User: The target is a type VI secretion protein from Budviciaceae, and the binder is an antibody Fv.

Target: MTLSACAFMPPHVAMSSIELSVTDKANDGKPLNVDFVAVRSEKLVQKIEALTASQWFEQKQQILKENPGNLIVWPVKMLPGSQITVKDVPISGKPADSLILFAGYKSKGAHRLVLNDIRHPKLELRDDDVYLFDD

Starting design: VH: QVQLVQSGAEVKKPGSSVKVSCKASGGTFSDYGTHWVRQAPGQGLEWMGGIFLSIGMTDYNQRFKGRVTITADESTSTAYMELSSLRSEDTAVYYCARKWLIGGSLEEDDYWGQGTLVTVSS VL: DIVMTQTPLSLSVTPGQPASISCRSSQSPNSNGVVTFLHWYLQKPGQSPQLLIYFISKRASGVPDRFSGSGSGTDFTLKISRVEAEDVGVYYCMQDNGYRLTFGQGTKLEIK

Co-folded model of the target and the binder:
Amino acid sequence: MTLSACAFMPPHVAMSSIELSVTDKANDGKPLNVDFVAVRSEKLVQKIEALTASQWFEQKQQILKENPGNLIVWPVKMLPGSQITVKDVPISGKPADSLILFAGYKSKGAHRLVLNDIRHPKLELRDDDVYLFDD
Amino acid sequence: QVQLVQSGAEVKKPGSSVKVSCKASGGTFSDYGTHWVRQAPGQGLEWMGGIFLSIGMTDYNQRFKGRVTITADESTSTAYMELSSLRSEDTAVYYCARKWLIGGSLEEDDYWGQGTLVTVSS
Amino acid sequence: DIVMTQTPLSLSVTPGQPASISCRSSQSPNSNGVVTFLHWYLQKPGQSPQLLIYFISKRASGVPDRFSGSGSGTDFTLKISRVEAEDVGVYYCMQDNGYRLTFGQGTKLEIK
Repeated sequence: MTLSACAFMPPHVAMSSIELSVTDKANDGKPLNVDFVAVRSEKLVQKIEALTASQWFEQKQQILKENPGNLIVWPVKMLPGSQITVKDVPISGKPADSLILFAGYKSKGAHRLVLNDIRHPKLELRDDDVYLFDD
Repeated sequence: QVQLVQSGAEVKKPGSSVKVSCKASGGTFSDYGTHWVRQAPGQGLEWMGGIFLSIGMTDYNQRFKGRVTITADESTSTAYMELSSLRSEDTAVYYCARKWLIGGSLEEDDYWGQGTLVTVSS
Repeated sequence: DIVMTQTPLSLSVTPGQPASISCRSSQSPNSNGVVTFLHWYLQKPGQSPQLLIYFISKRASGVPDRFSGSGSGTDFTLKISRVEAEDVGVYYCMQDNGYRLTFGQGTKLEIK
């Protein structure tokens, strides 16, 4: 965040809209859980950004319990072959030092994206991983 | 299996309030939104509002704004709907439903309670 | 506010004959660019609503293949190729626009 227009604003979720598309064969044809995680606290950001999606989904409930007030999770579930646009992202403007996406693929891989400062990401959930195209 | 069990039927006088509970068993309570939907006798389904704890959000149908309050207690996996200033037109069956925030009508993520009849009569 | 309009509101059908229910959303794709999740529910007498068709055309588990859903944009259709006695109830289309649910008025299906 630059200091010009936001000189008196704390860090926050910049994302206000998204486009999500999912290829027909994504995740072997199975639904995909996608968590958008808004994280406060620099120490917690370091921890969450080090996780794979598999680790995030496995540890999610314990992490939320241990860190009250420091995480906001926006869960999105997508079918292969679908596309959505969300114009009014509900976590937009919430306090956060980082916004992290975890895509719940069954295949190995981090399946994680850091979305800081991106207002209108275009996301493609392809066969085996998630890809970001800039706004 | 996720099950939603609602509190029992109630008879209320006009001008009073009712609070209906919806207890979830199974699943992760915070990953779902809990919605309240009512159905007056012989009428269709009407969405009243929902609570979405994971994003800290509660949203209401404007038709009920000011009279409906939706809350939840995560420790007991229970959601509540309170409707105040009851009128005879509020006689209905009140359903809770749990859905994922986006994509919430996938087969494995679409659960409904049994319904709670609230009768408002003088 | 989104309005979902179902037609017809009532059907009386001879067993074995087809039935078709239309659902129209007041929100066009051009008005806000949001892809709507559209679903169909069946409410049998005395029961809670049950998911029948999700994401326009996907049948829920246990739903016979005589049920099909189709549509795009603002116009959607539920078809029953051959109505059976167990199909009696009220059919609702429902639009899930993220956090808000909007139901059609319902279509009551009865057997002649």

How does this design sit on the target?

Expert: The structures and effects described here are computed predictions and may not reflect real binding. HC and LC mark the antibody's heavy and light chains, each numbered sequentially.

The antibody lies across the target's strands. HC Trp100 and Ile102 cover the stretch from Trp74 to Lys77, HC Ser54 hydrogen-bonds to the Val73 backbone, and HC Ile55 nestles among Ile72, Trp74, Pro90 and Ile91. HC Asp31 and Asp109 form salt bridges with target Lys60 and Lys77, respectively. The LC meets target Leu79, Ile84, Thr85 and Pro90.

User: What happens to binding with HC S54I + HC M57L + HC D109A + LC Y99I?

Expert: Predicted binding decreases sharply. The substitutions remove the HC Ser54 hydroxyl, the charge paired with target Lys77 and the ring resting on target Pro90. The variant cannot be placed reliably, so its contacts are unknown and no single change can be blamed. The starting design remains the baseline.

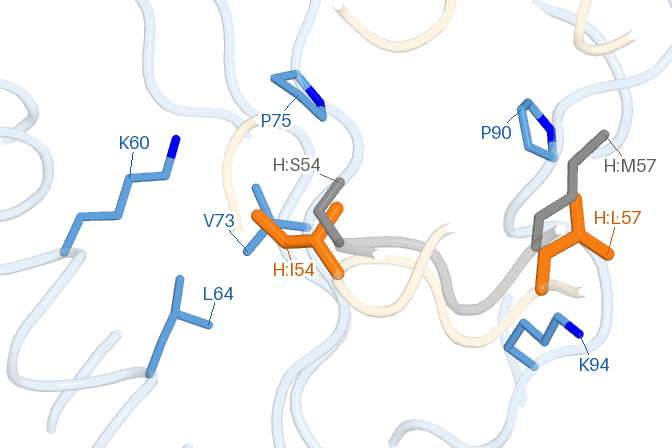
HC S54I and HC M57L near target Val73 and Pro90, with old side chains gray, new ones orange and target residues blue. Each close-up shows one of several predicted models, with close polar atoms joined by dashes; the discussion ignores those that don't recur across predictions.

User: Does HC G56E leave binding unchanged?

Expert: No, predicted binding goes up. This CDR-H2 glycine only grazes target Lys94, whereas glutamate forms a salt bridge with target Arg40 and lies against Ile72. Its charged tip and nonpolar stem probably suit that pair of neighbours. This becomes the baseline.

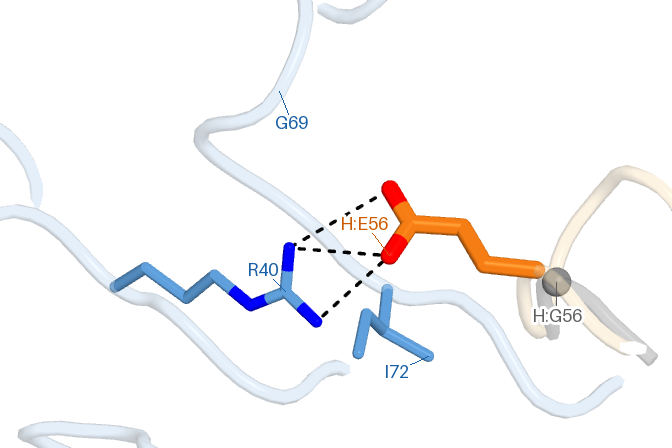
HC G56E with target Arg40, Gly69 and Ile72.

User: Is HC S54R + HC D109S + LC S31T + LC T36V bad news for binding?

Expert: Yes, the prediction is much worse. HC Arg54 reaches target Leu64 but lacks serine's side-chain hydrogen bond to Val73, and HC Ser109 gives up the Lys77 salt bridge. Neither new LC residue holds a contact, and the antibody shifts. The lost polar pairings are plausible causes.

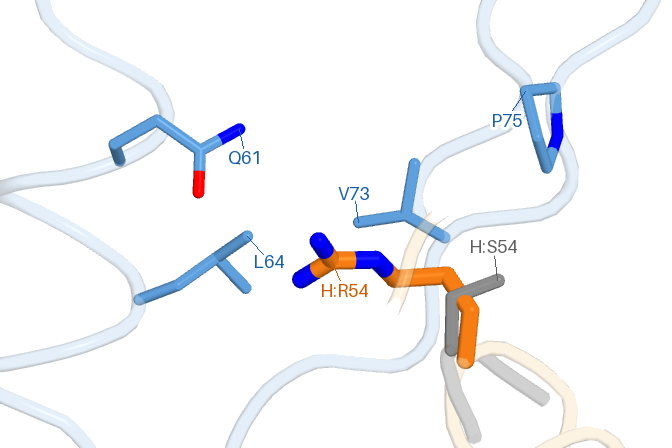
HC S54R with target Gln61, Leu64, Val73 and Pro75.

User: What happens with HC S54M alone?

Expert: Predicted binding decreases. Methionine keeps the backbone pairing with target Val73 and adds packing against Leu64 and Val73, but the hydroxyl's hydrogen bond is gone. That bond, or serine's small size, seems worth more than extra nonpolar contact.

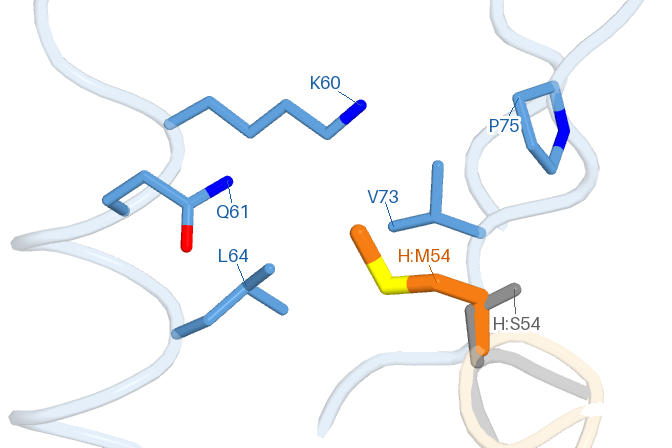
HC S54M with target Lys60, Leu64 and Val73.

User: Does LC S31Y leave binding unchanged?

Expert: Yes, it is predicted to be about the same. The CDR-L1 serine brushes target Lys87, and tyrosine finds no lasting partner. Elsewhere, HC Leu101 trades target Pro75 for Trp74, and LC Tyr99 leaves Pro90. The substitution is not kept.

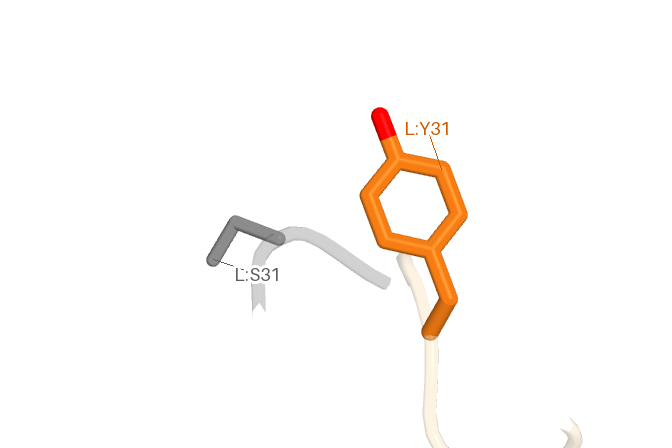
LC S31Y, with the old binder laid onto the new pose and no target residue close enough to draw.

User: Is HC L106Q bad news?

Expert: No, the prediction is neither good nor bad. This CDR-H3 leucine rests against target Lys77 and Leu79, which glutamine only skims. That packing apparently contributes little here, and the baseline stands.

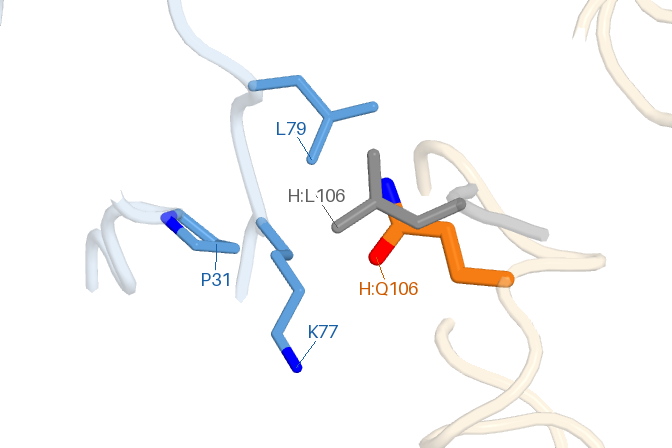
HC L106Q with target Pro31, Lys77 and Leu79.

User: Suppose LC N30T goes in. What happens?

Expert: Predicted binding stays roughly put. Neither asparagine nor threonine at this CDR-L1 position steadily engages the target, so the baseline keeps asparagine.

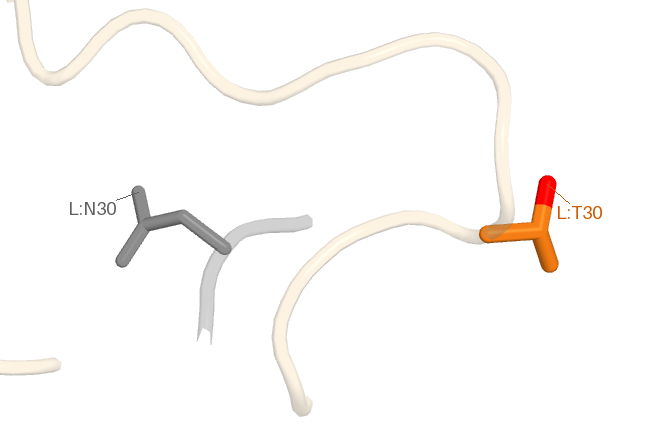
LC N30T, with the old binder overlaid on the new pose and no target residue within drawing range.

User: Does HC M57F leave binding unchanged?

Expert: No, predicted binding goes far down. The CDR-H2 methionine has only a glancing contact with target Pro90, and phenylalanine has no stable one. The contacts do not explain so large a drop.

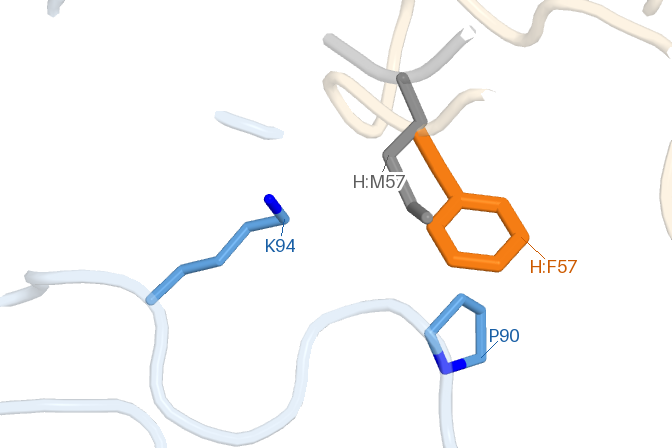
HC M57F with target Pro90 and Lys94.

User: Is HC D31F + HC M57L + HC G104D + LC Y54W bad news?

Expert: Yes, very bad news for predicted binding. No dependable placement emerges. HC Phe31 cannot keep the salt bridge to target Lys60, HC Asp104 puts a charge in place of a flexible glycine, and LC Trp54 enlarges a framework ring that lies against target Leu79. Any of these, or losing HC Met57, could contribute.

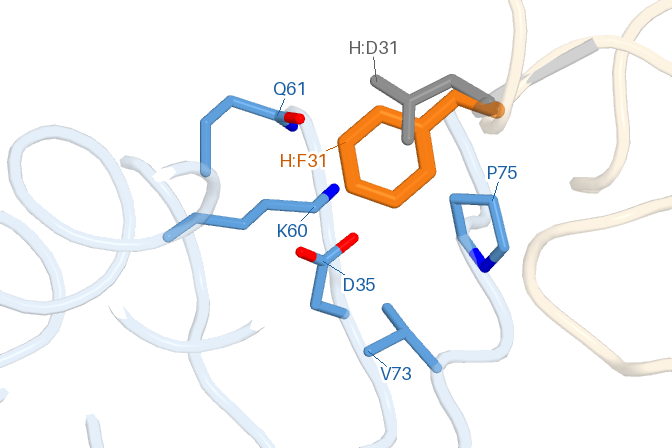
HC D31F, with the variant laid onto the earlier design's pose, near target Asp35, Lys60 and Gln61.

User: What happens with HC D31Y + HC W100F + HC G104Y + LC K58M?

Expert: Predicted binding decreases greatly. HC Tyr104 gains packing along target Lys77 to Leu79 and a hydrogen bond to Ser82. However, HC Tyr31 loses the Lys60 salt bridge, HC Phe100 lacks the indole NH that bonds to the Pro75 backbone, and LC Met58 lets go of Leu79. The losses may outweigh the gain, though this round cannot separate them.

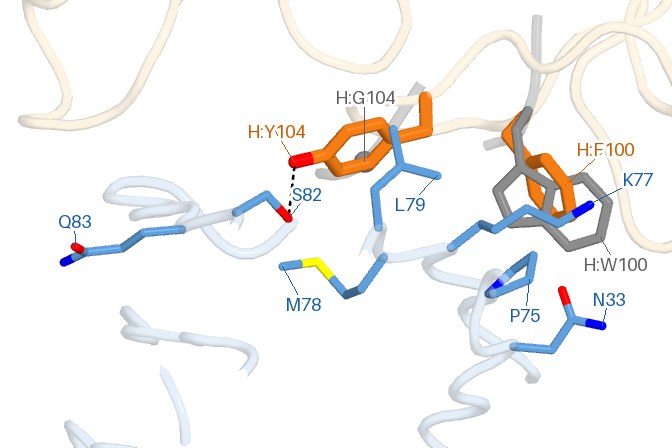
HC W100F and HC G104Y with target Pro75, Lys77, Met78, Leu79 and Ser82.

User: Does HC I102V + HC L106M + HC D109S + LC F37I leave binding unchanged?

Expert: No, it is expected to go down. HC Val102 still meets target Trp74 and also engages Val76 and Lys77. But HC Met106 leaves target Lys77 and Leu79, LC Ile37 no longer reaches Ile84, and HC Ser109 drops the salt bridge. Each variant lacking HC Asp109 has fared worse, which suggests its charge matters without isolating it.

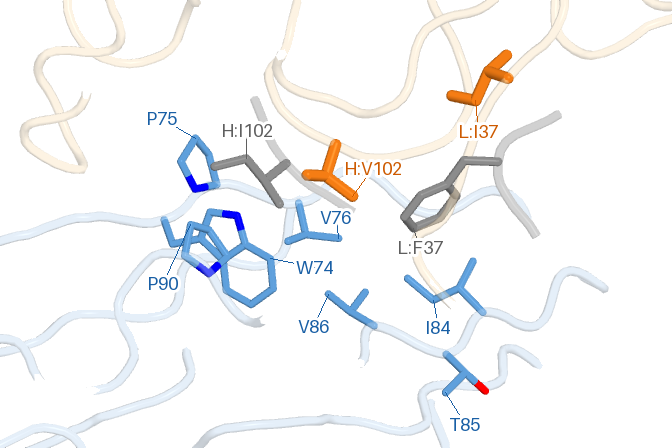
HC I102V and LC F37I with target Trp74, Val76 and Ile84.

User: Is HC T28D + HC D31E + HC I55Y + HC I102V bad news?

Expert: Yes, predicted binding is far weaker, and there is no trustworthy pose to inspect. Tyrosine may be too bulky for the nonpolar patch around target Trp74 and Ile91 that holds HC Ile55. The CDR-H1 changes beside target Lys60 and Gln61, or the shorter HC Val102, could also matter.

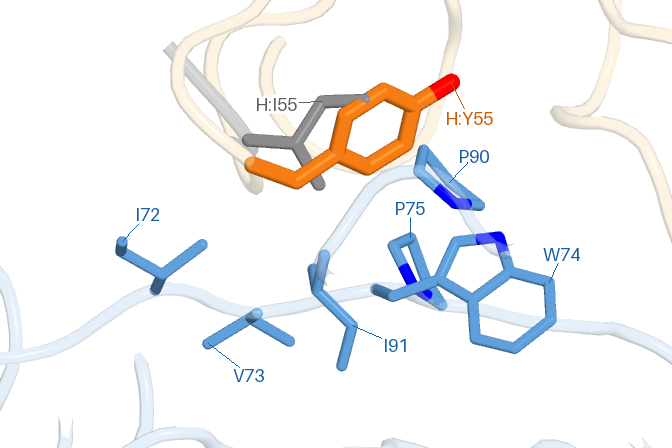
HC I55Y with target Ile72, Trp74, Pro90 and Ile91.

User: What happens with HC G103S + HC G104I + HC S105G + LC K58N?

Expert: Predicted binding increases. Where HC Gly104 hardly reaches target Lys77, isoleucine makes backbone hydrogen bonds with Lys77 and Leu79 and lays its side chain against Met78 and Ile84. HC Ser103 and Gly105 touch only lightly, LC Asn58 gives up target Leu79, and HC Leu106 gains Pro31. The closer pairing of CDR-H3 with the target's strand is a likely cause, although the credit belongs to the set. All four join HC G56E in the baseline.

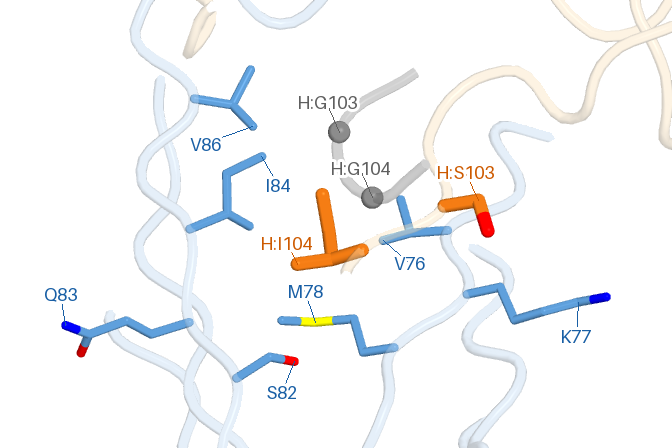
HC G104I and HC G103S with target Lys77, Met78 and Ile84.

User: Does HC I102M + HC D110E + LC S31Y + LC N97T leave binding unchanged?

Expert: No, predicted binding goes up. HC Met102 keeps isoleucine's contacts with target Trp74, Val76 and Lys77, and its longer side chain reaches Val86. LC Tyr31, neutral alone on the earlier baseline, now leans on target Ile84. HC Glu110 and LC Thr97 make no lasting contact. Elsewhere, LC Tyr99 gains a hydrogen bond to target Trp74, HC Glu56 gains one to Lys94, and LC Asn32 meets Thr85. Fuller coverage of the nonpolar strand surface may explain the gain. All four substitutions enter the baseline.

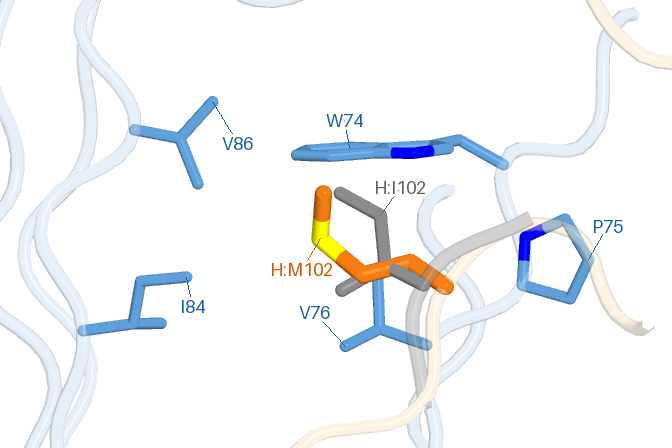
HC I102M with target Trp74, Val76 and Val86.

User: Is HC W100F + HC M102I + HC I104A + HC G105P bad news?

Expert: Yes, a large loss is predicted. HC Ile102 loses target Trp74 and Val86, while HC Ala104 loses Met78, Ile84 and the backbone bond to Leu79. HC Phe100 still lies along the strand and HC Pro105 meets target Leu79, but LC Tyr31 leaves Ile84. Shorter side chains probably leave this surface underfilled, and proline may constrain the loop. The baseline stands.

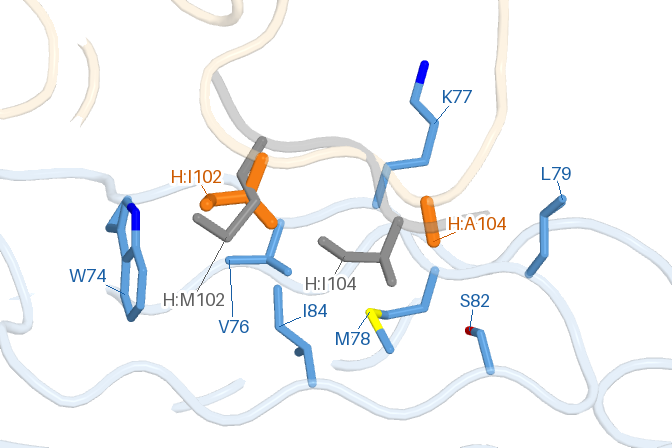
HC M102I and HC I104A with target Trp74, Val76, Met78 and Ile84.

User: Which design is best overall?

Expert: The round 14 design, which has a confidently modelled interface and is predicted to bind far better than the start. It carries HC G56E + I102M + G103S + G104I + S105G + D110E and LC S31Y + K58N + N97T.

Final design: VH: QVQLVQSGAEVKKPGSSVKVSCKASGGTFSDYGTHWVRQAPGQGLEWMGGIFLSIEMTDYNQRFKGRVTITADESTSTAYMELSSLRSEDTAVYYCARKWLMSIGLEEDEYWGQGTLVTVSS VL: DIVMTQTPLSLSVTPGQPASISCRSSQSPNYNGVVTFLHWYLQKPGQSPQLLIYFISNRASGVPDRFSGSGSGTDFTLKISRVEAEDVGVYYCMQDTGYRLTFGQGTKLEIK

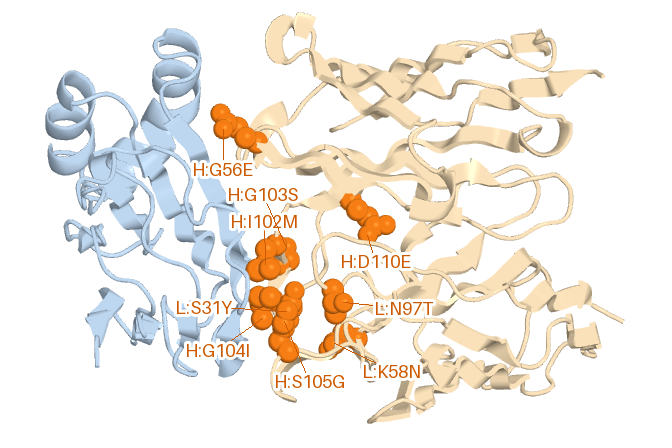
The whole final complex, with the target pale blue, the binder pale orange and side chains that differ from the start as orange spheres.

User: What does this target want from a binder?

Expert: The predictions favor a CDR-H3 that pairs with the backbone of target Lys77 and Leu79 and covers the nearby strands with sizeable nonpolar side chains: HC Trp100, Met102 and Ile104. Aromatic LC Tyr31 and Phe37 add cover over target Ile84, while acidic HC Asp31 and Asp109 meet Lys60 and Lys77. Support for these choices comes from contacts and grouped substitutions.

Single substitutions speak most clearly in CDR-H2, favoring a small hydrogen-bonding serine at HC 54, glutamate at HC 56 facing target Arg40, and methionine over phenylalanine at HC 57. Beside them, aliphatic HC Ile55 appears to suit the patch around target Trp74. The predictions argue against added bulk at HC 54 and 57 and, less directly, against enlarging HC Ile55, removing the salt bridges or trimming the nonpolar core of CDR-H3.